# A helical minibinder against a Mop domain-containing protein

A tryptophan sat in a helical turn of our target, a Mop domain-containing protein from Pseudomonadota, offering both a broad ring and a hydrogen-bond donor. We started with an 89-residue minibinder that laid two helices across the surrounding surface. Every structure, and every verdict on what a mutation did to binding, was computed rather than measured.

Target sequence: MKTSARNVFSGKVSALTAGAINTEVEITTDGGDKLVAIVTQASVRELGLALGKEAFALVKAPWVILMADDGEVRFSARNQLKGTVQKTSRGAINTDVVLALAGGTQVHAVVTNEAVTELGLKEGSPATALIKASHVVLGVPA

Starting binder: SDEEAAREARFALMHTRIQNLRQGVFTQVLAAMREARRAGRADEPASKERVARIFRKVSDIMDLNKEFMETDDEGLKRRLLRRVEEIAS

Co-folded model of the target and the binder:
């Protein structure tokens, strides 16, 4: 039970784009939320990743960057997920933030208490989650 | 144990330091973007390159933070933190 990943995007492979060494894999949830991962071509073969394959994507909460200002800005991070702050849970040093996406997916981020204050993050605020595709771990059902 | 609790506390403080440095550099990205927009230079290649250069620091810190979270070796954690401090300086 030692999983550190709080974010699980369950859905189907909706796109694969092969590069020289790696493949970009898009997962689309039943609610229509999308997440892109970059995986090795060996992983594509080992996991049987193909269009329509059932799959899930894992992201640890501390690896998520939150932005208070939305997608007026484009970054090199492949995942820029717009949503609304649904809940904040302040701890001694860090705050857990839950961001609700349009497709119903909840994105958990762990940010410092200073960042919550600086960004003005509160329940109901619009926010964008930035996630590097190389930080996403893919799995398939056994 | 008291020793295990102390170690976990040190690791939590180191992680908080990394996160604050990341946020500081990210704030610089946003400031650079706002400055370019106010000056009407947001579409200029030099402005875009400057923003991209600062954001690469954020991206590098994110990678180092991932390594930090994946190891239990305190010596490696300290080296990763120092690398983050160098990037953020």

## The second helix and its partners

The first step, D63E on the binder's second helix, ranked lower than the start. D63 had formed a salt bridge with target K132 and a hydrogen bond with target H135. Glutamate kept the charge but added a carbon, perhaps overshooting those partners, although the variant could not be placed reliably.

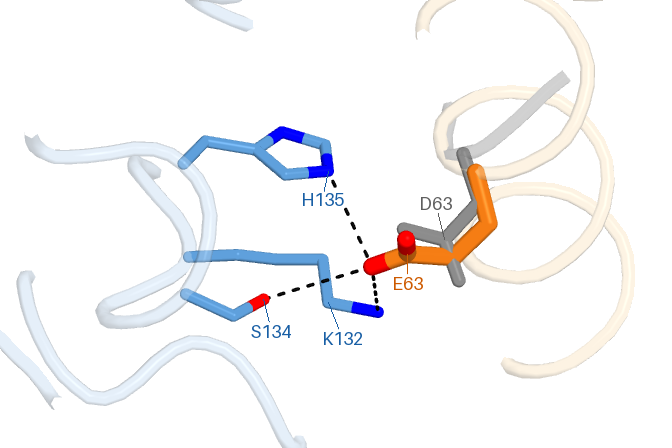
Binder mutation D63E beside target K132, S134 and H135, with the old side chain gray, the new one orange and target residues blue. Here and below, any dashes link polar atoms that lie close in one sampled model; the text counts only contacts that most of the models share.

With M69D, on the same helix, predicted binding was stronger. Methionine had only grazed target P62 and W63, our tryptophan, whereas aspartate accepted a hydrogen bond from W63. A defined polar contact apparently suited this spot better than a loose hydrophobic one, and the variant became the current lead.

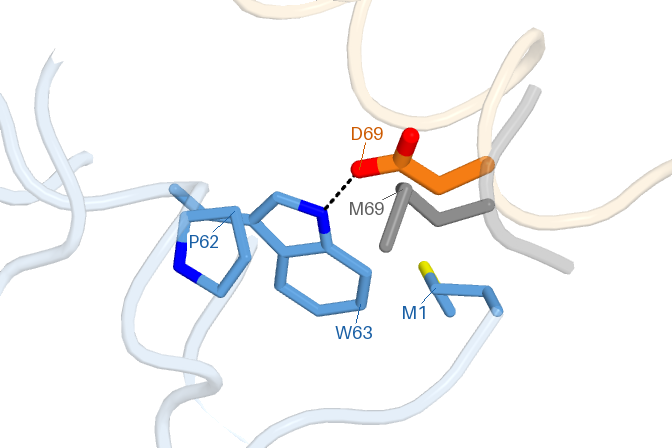
Binder mutation M69D beside target M1, P62 and W63.

Next came F55Q, which ranked far higher and was carried forward. Earlier in the second helix, phenylalanine had rested against the target loop of F75, S76 and A77. Glutamine still touched F75 and added a hydrogen bond to the backbone of target R74, suggesting that this loop welcomed a slim polar partner. Shifts elsewhere may have contributed, including a new hydrogen bond from binder N65 to the backbone of target P62.

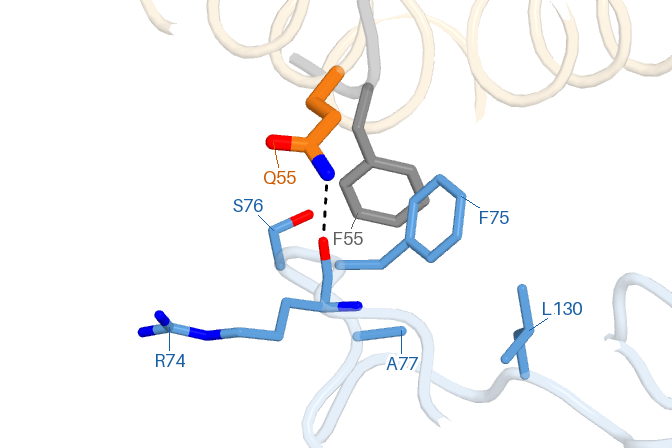
Binder mutation F55Q with target R74, F75, S76 and A77.

D63A made the modelled interaction much weaker. Alanine could provide neither the salt bridge to target K132 nor the side-chain hydrogen bond to target H135. That loss was the likely cause, though no trustworthy structure emerged to confirm it.

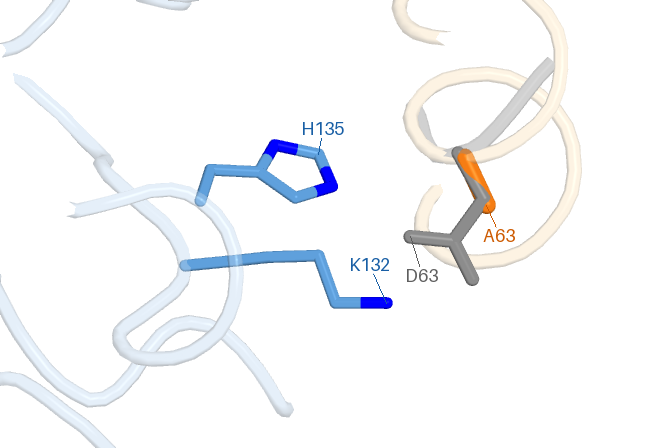
Binder mutation D63A, overlaid on the earlier design's pose, near target K132 and H135.

K66H, a turn further along, ranked far below the current lead. Histidine lay against target W63 and H135 just as lysine had, so the local contacts did not explain the drop. The cost may have been indirect: binder N65 lost its backbone partner, and binder D69 lost a salt bridge that it had by then formed with target K60.

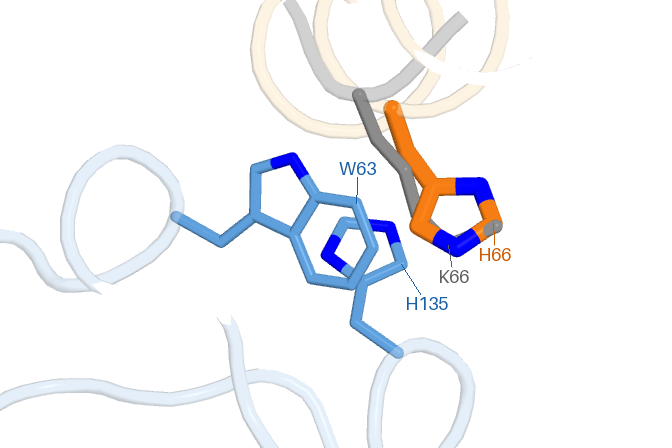
Binder mutation K66H beside target W63 and H135.

Back at binder position 63, D63S underperformed badly in silico, and its placement on the target was uncertain. Serine could form hydrogen bonds, but was short and neutral. Taken with glutamate and alanine, it suggested that target K132 and H135 called for both the charge and the reach of aspartate.

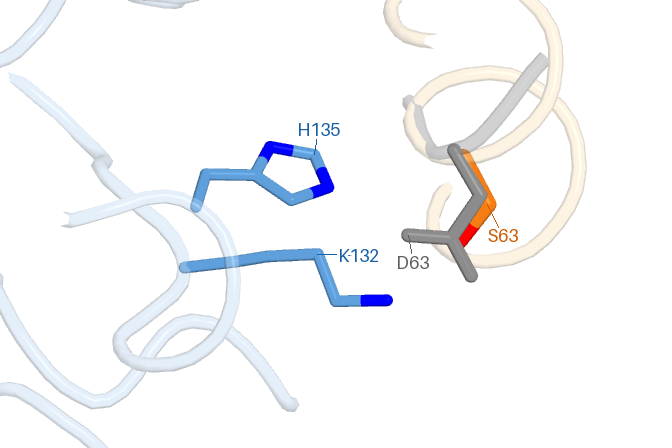
Binder mutation D63S, overlaid on the earlier design's pose, near target K132 and H135.

## The target loops around F75 and I93

The following step paired A12L on the first helix with Q55W on the second, and predicted binding was weaker. Leucine settled against target I93, which alanine had hardly reached. Tryptophan contacted target F75 and L130 and hydrogen-bonded to S76, but gave up glutamine's bond to the target R74 backbone. This step alone could not assign the loss to either mutation.

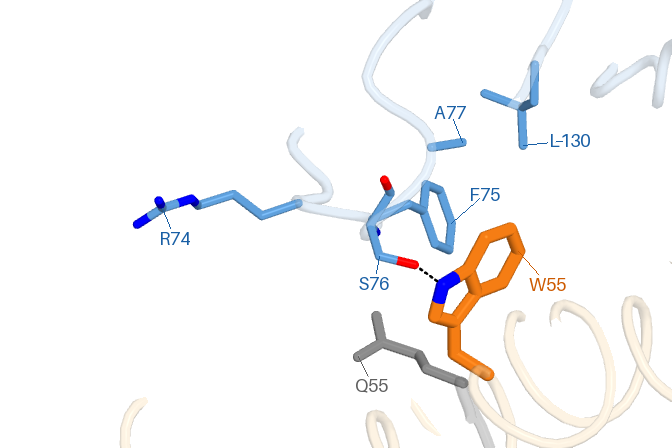
Binder mutation Q55W, from the paired variant, with target R74, F75, S76 and L130.

Q55W by itself also ranked lower, so a loss did not require the leucine. The ring again bonded to target S76 in place of R74, and it lay against target F75, A77 and L130. Elsewhere, binder R34 lost a salt bridge to target D70, and binder E70 left target W63. Since glutamine outranked both aromatic residues, bulk here may have disturbed the binder's seating. Q55 stayed.

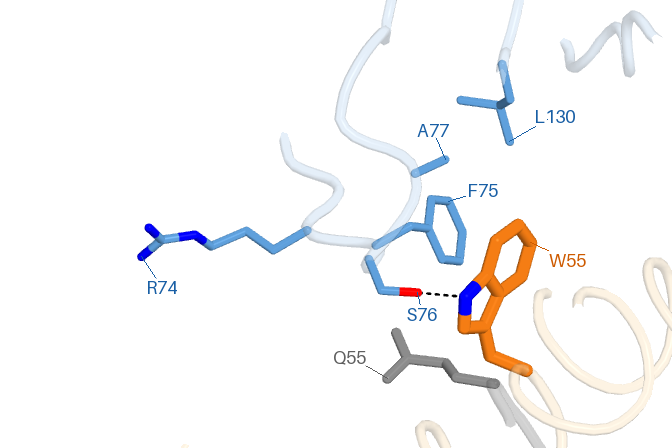
Binder mutation Q55W alone, with target R74, F75, S76, A77 and L130.

## The first helix and the target helix around E118

T16A and Q23H arrived together on the first helix, and the pair outperformed the current lead in silico. Binder position 16 only skimmed target I93 and T112, before and after. Histidine at 23 preserved glutamine's packing against target A115 and L119 and added a hydrogen bond to target E118. That bond was a plausible source of the gain, but neither mutation was tested alone. Both were kept.

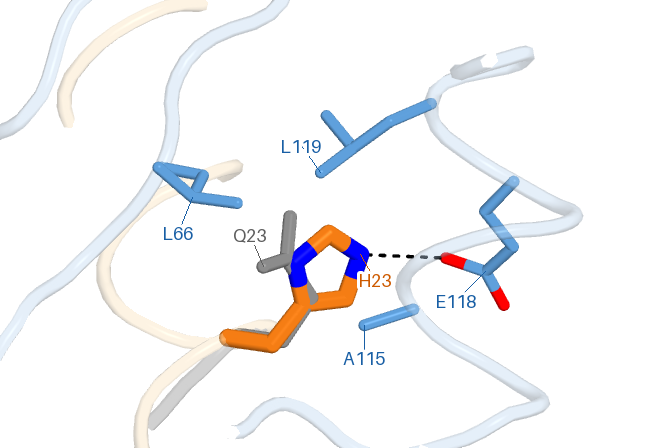
Binder mutation Q23H facing target A115, E118 and L119.

One turn away, N20H weakened the modelled interaction. Asparagine had nestled against target T112 and hydrogen-bonded to both it and target E114. Histidine retained only the E114 bond, so the compact amide probably fitted between these partners better than a ring did.

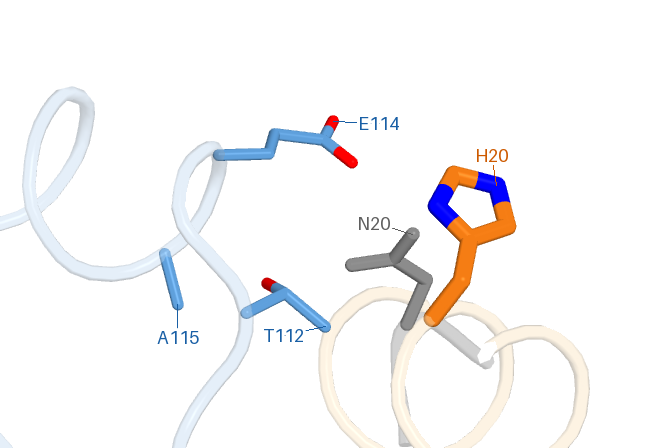
Binder mutation N20H near target T112, E114 and A115.

The H23M variant was expected to be a much weaker binder. Its bound arrangement could not be determined with confidence, which left only a chemical argument: methionine might have suited target A115 and L119, but it had no donor to replace histidine's hydrogen bond with target E118.

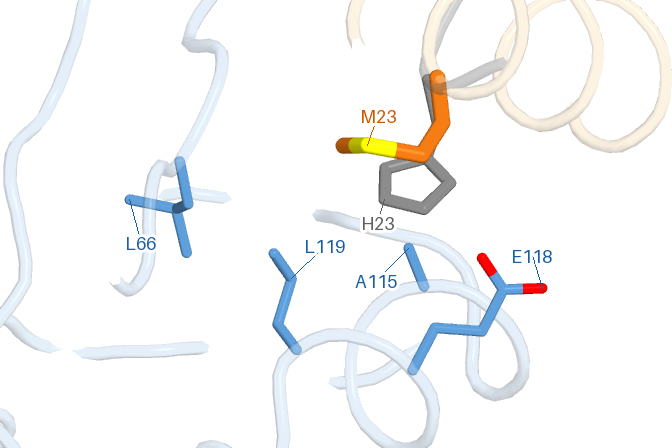
Binder mutation H23M, overlaid on the earlier design's pose, near target A115, E118 and L119.

## Around target W63

On the second helix, D69Q ranked far lower. Aspartate had joined a salt bridge to target K60 with a hydrogen bond to target W63, while glutamine merely leaned on target P62. Binder E70 also lost touch with W63. Like the original methionine, glutamine was longer and neutral, which pointed to a preference for a short acid.

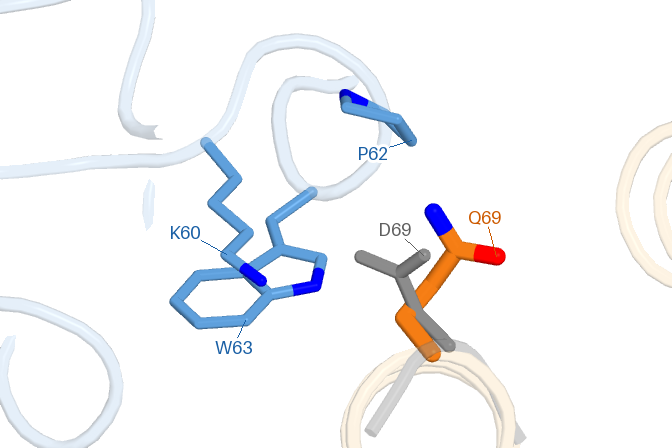
Binder mutation D69Q beside target K60, P62 and W63.

M62W strengthened predicted binding and entered the current lead. From the middle of the second helix, methionine had touched target I65 and K132. Tryptophan kept those, spread onto target A77, L130, I131 and H135, and hydrogen-bonded to the backbone of target W63. The indole seemed to fill a largely hydrophobic hollow while finding a partner for its NH.

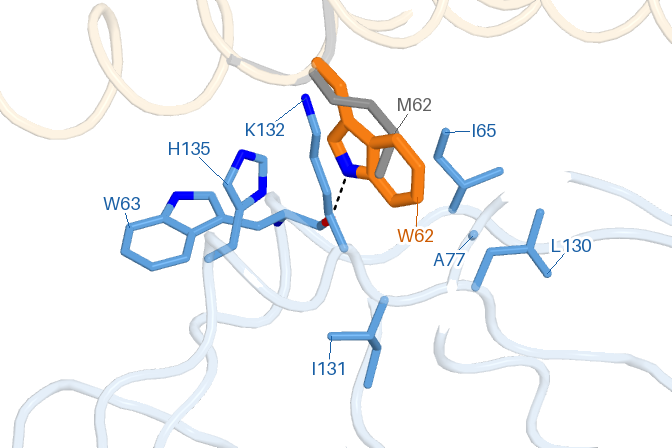
Binder mutation M62W among target W63, I65, A77, L130, I131, K132 and H135.

Further along that helix, E70D underperformed in silico. Glutamate had lain against target W63, whereas aspartate scarcely reached either that ring or target K60. With the charge unchanged, the likely issue was length, as glutamate's extra carbon offered more surface to the ring.

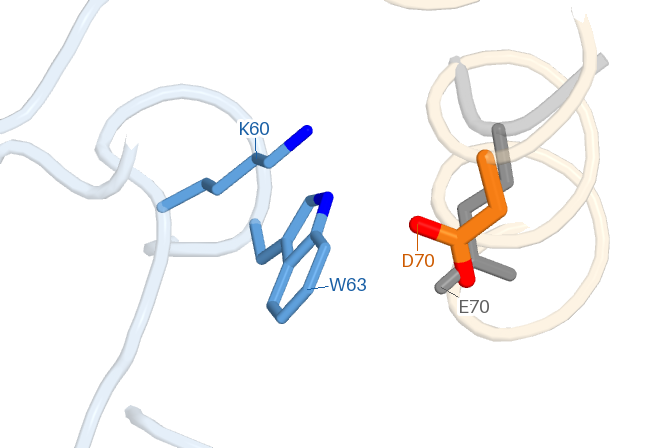
Binder mutation E70D near target K60 and W63.

## The hydrophobic centre and its borders

With F26Y, on the first helix, predicted binding became much weaker. Phenylalanine had sat among target I65, M67, F75 and L130, and tyrosine held on to just M67 and F75. Binder M33 also slipped off target F75. The hydroxyl presumably found neither room nor a polar partner in this greasy patch.

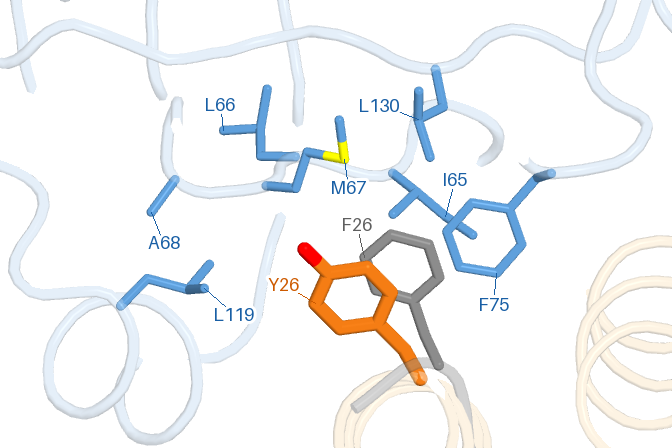
Binder mutation F26Y among target I65, M67, F75 and L130.

Combining H23Y with W62F, one on each helix, gave a design that ranked far below the current lead. Tyrosine still met target A115 and L119 but lacked the bond to target E118. Phenylalanine retained target I65, K132 and H135, while losing A77, L130, I131 and the bond to the target W63 backbone. Either mutation could have been costly, and their shares could not be separated.

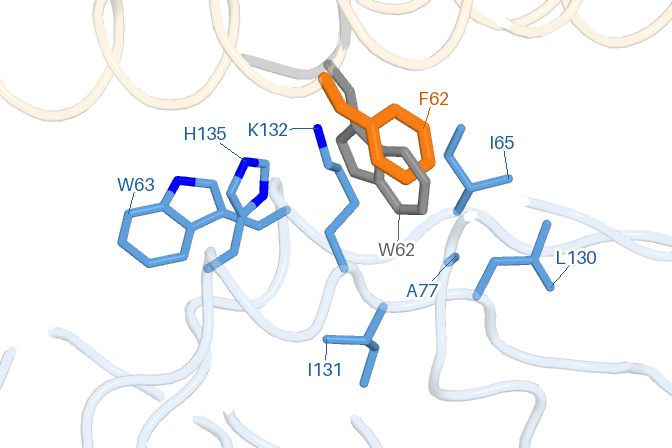
Binder mutation W62F among target W63, I65, A77, L130, I131, K132 and H135.

A16N with R22L, both on the first helix, left predicted binding about the same, and neither was adopted. Asparagine pressed against target I93 and hydrogen-bonded to its backbone, where alanine had made only glancing contact. Leucine kept arginine's contact with target I65 but dropped its bond to the target P62 backbone, which binder Q19 picked up. Gains and losses may have cancelled, or each may have mattered little.

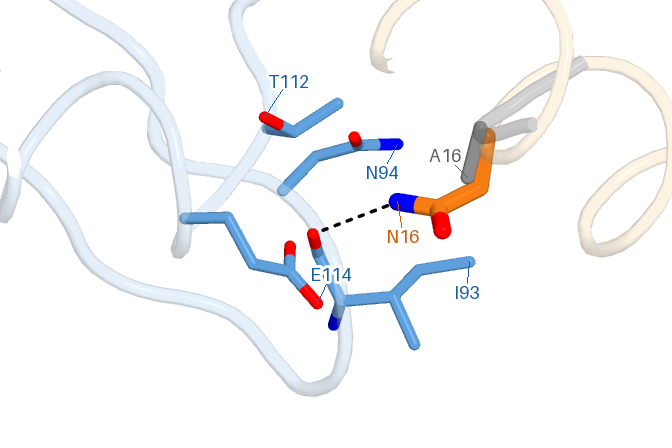
Binder mutation A16N near target I93, N94, T112 and E114.

## The whole interface

The best design in the series carried T16A, Q23H, F55Q, M62W and M69D, and it was expected to be a far stronger binder than the start, with a confidently modelled interface.

Its sequence: SDEEAAREARFALMHARIQNLRHGVFTQVLAAMREARRAGRADEPASKERVARIQRKVSDIWDLNKEFDETDDEGLKRRLLRRVEEIAS

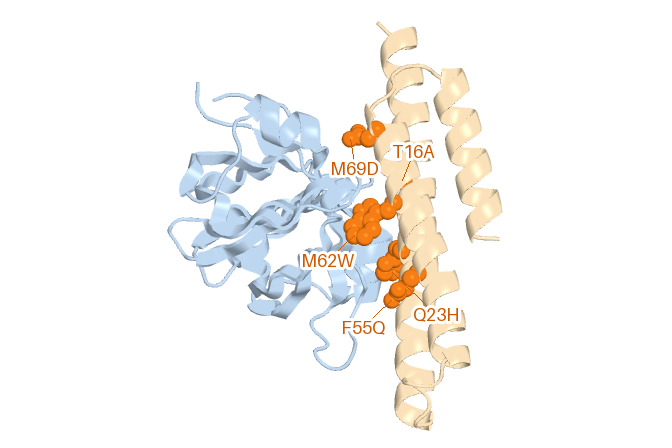
The whole final complex, with the target pale blue, the binder pale orange and the side chains that differ from the start as orange spheres.

So what did this target want from a binder? At the centre, the predictions favored phenylalanine at binder position 26 and tryptophan at 62, both reaching target I65 and L130. Along the first helix they favored asparagine at 20, for target T112 and E114, and histidine at 23, for target E118.

Along the second helix they favored aspartate at 63, for target K132 and H135, and again at 69, for target K60 and W63. The longer chains of binder K66 and E70 were preferred against that tryptophan's ring. Glutamine ranked best at binder position 55, beside target F75, although its backbone hydrogen bond was absent from the final model.

The choices to avoid in the binder, by these predictions, were an added hydroxyl at 26, aromatic bulk at 55, histidine at 20 or 66, methionine at 23, and neutral residues at 63 or 69. Even exchanging one acid for the other at 63 or 70 was disfavored, so length appeared to matter alongside charge.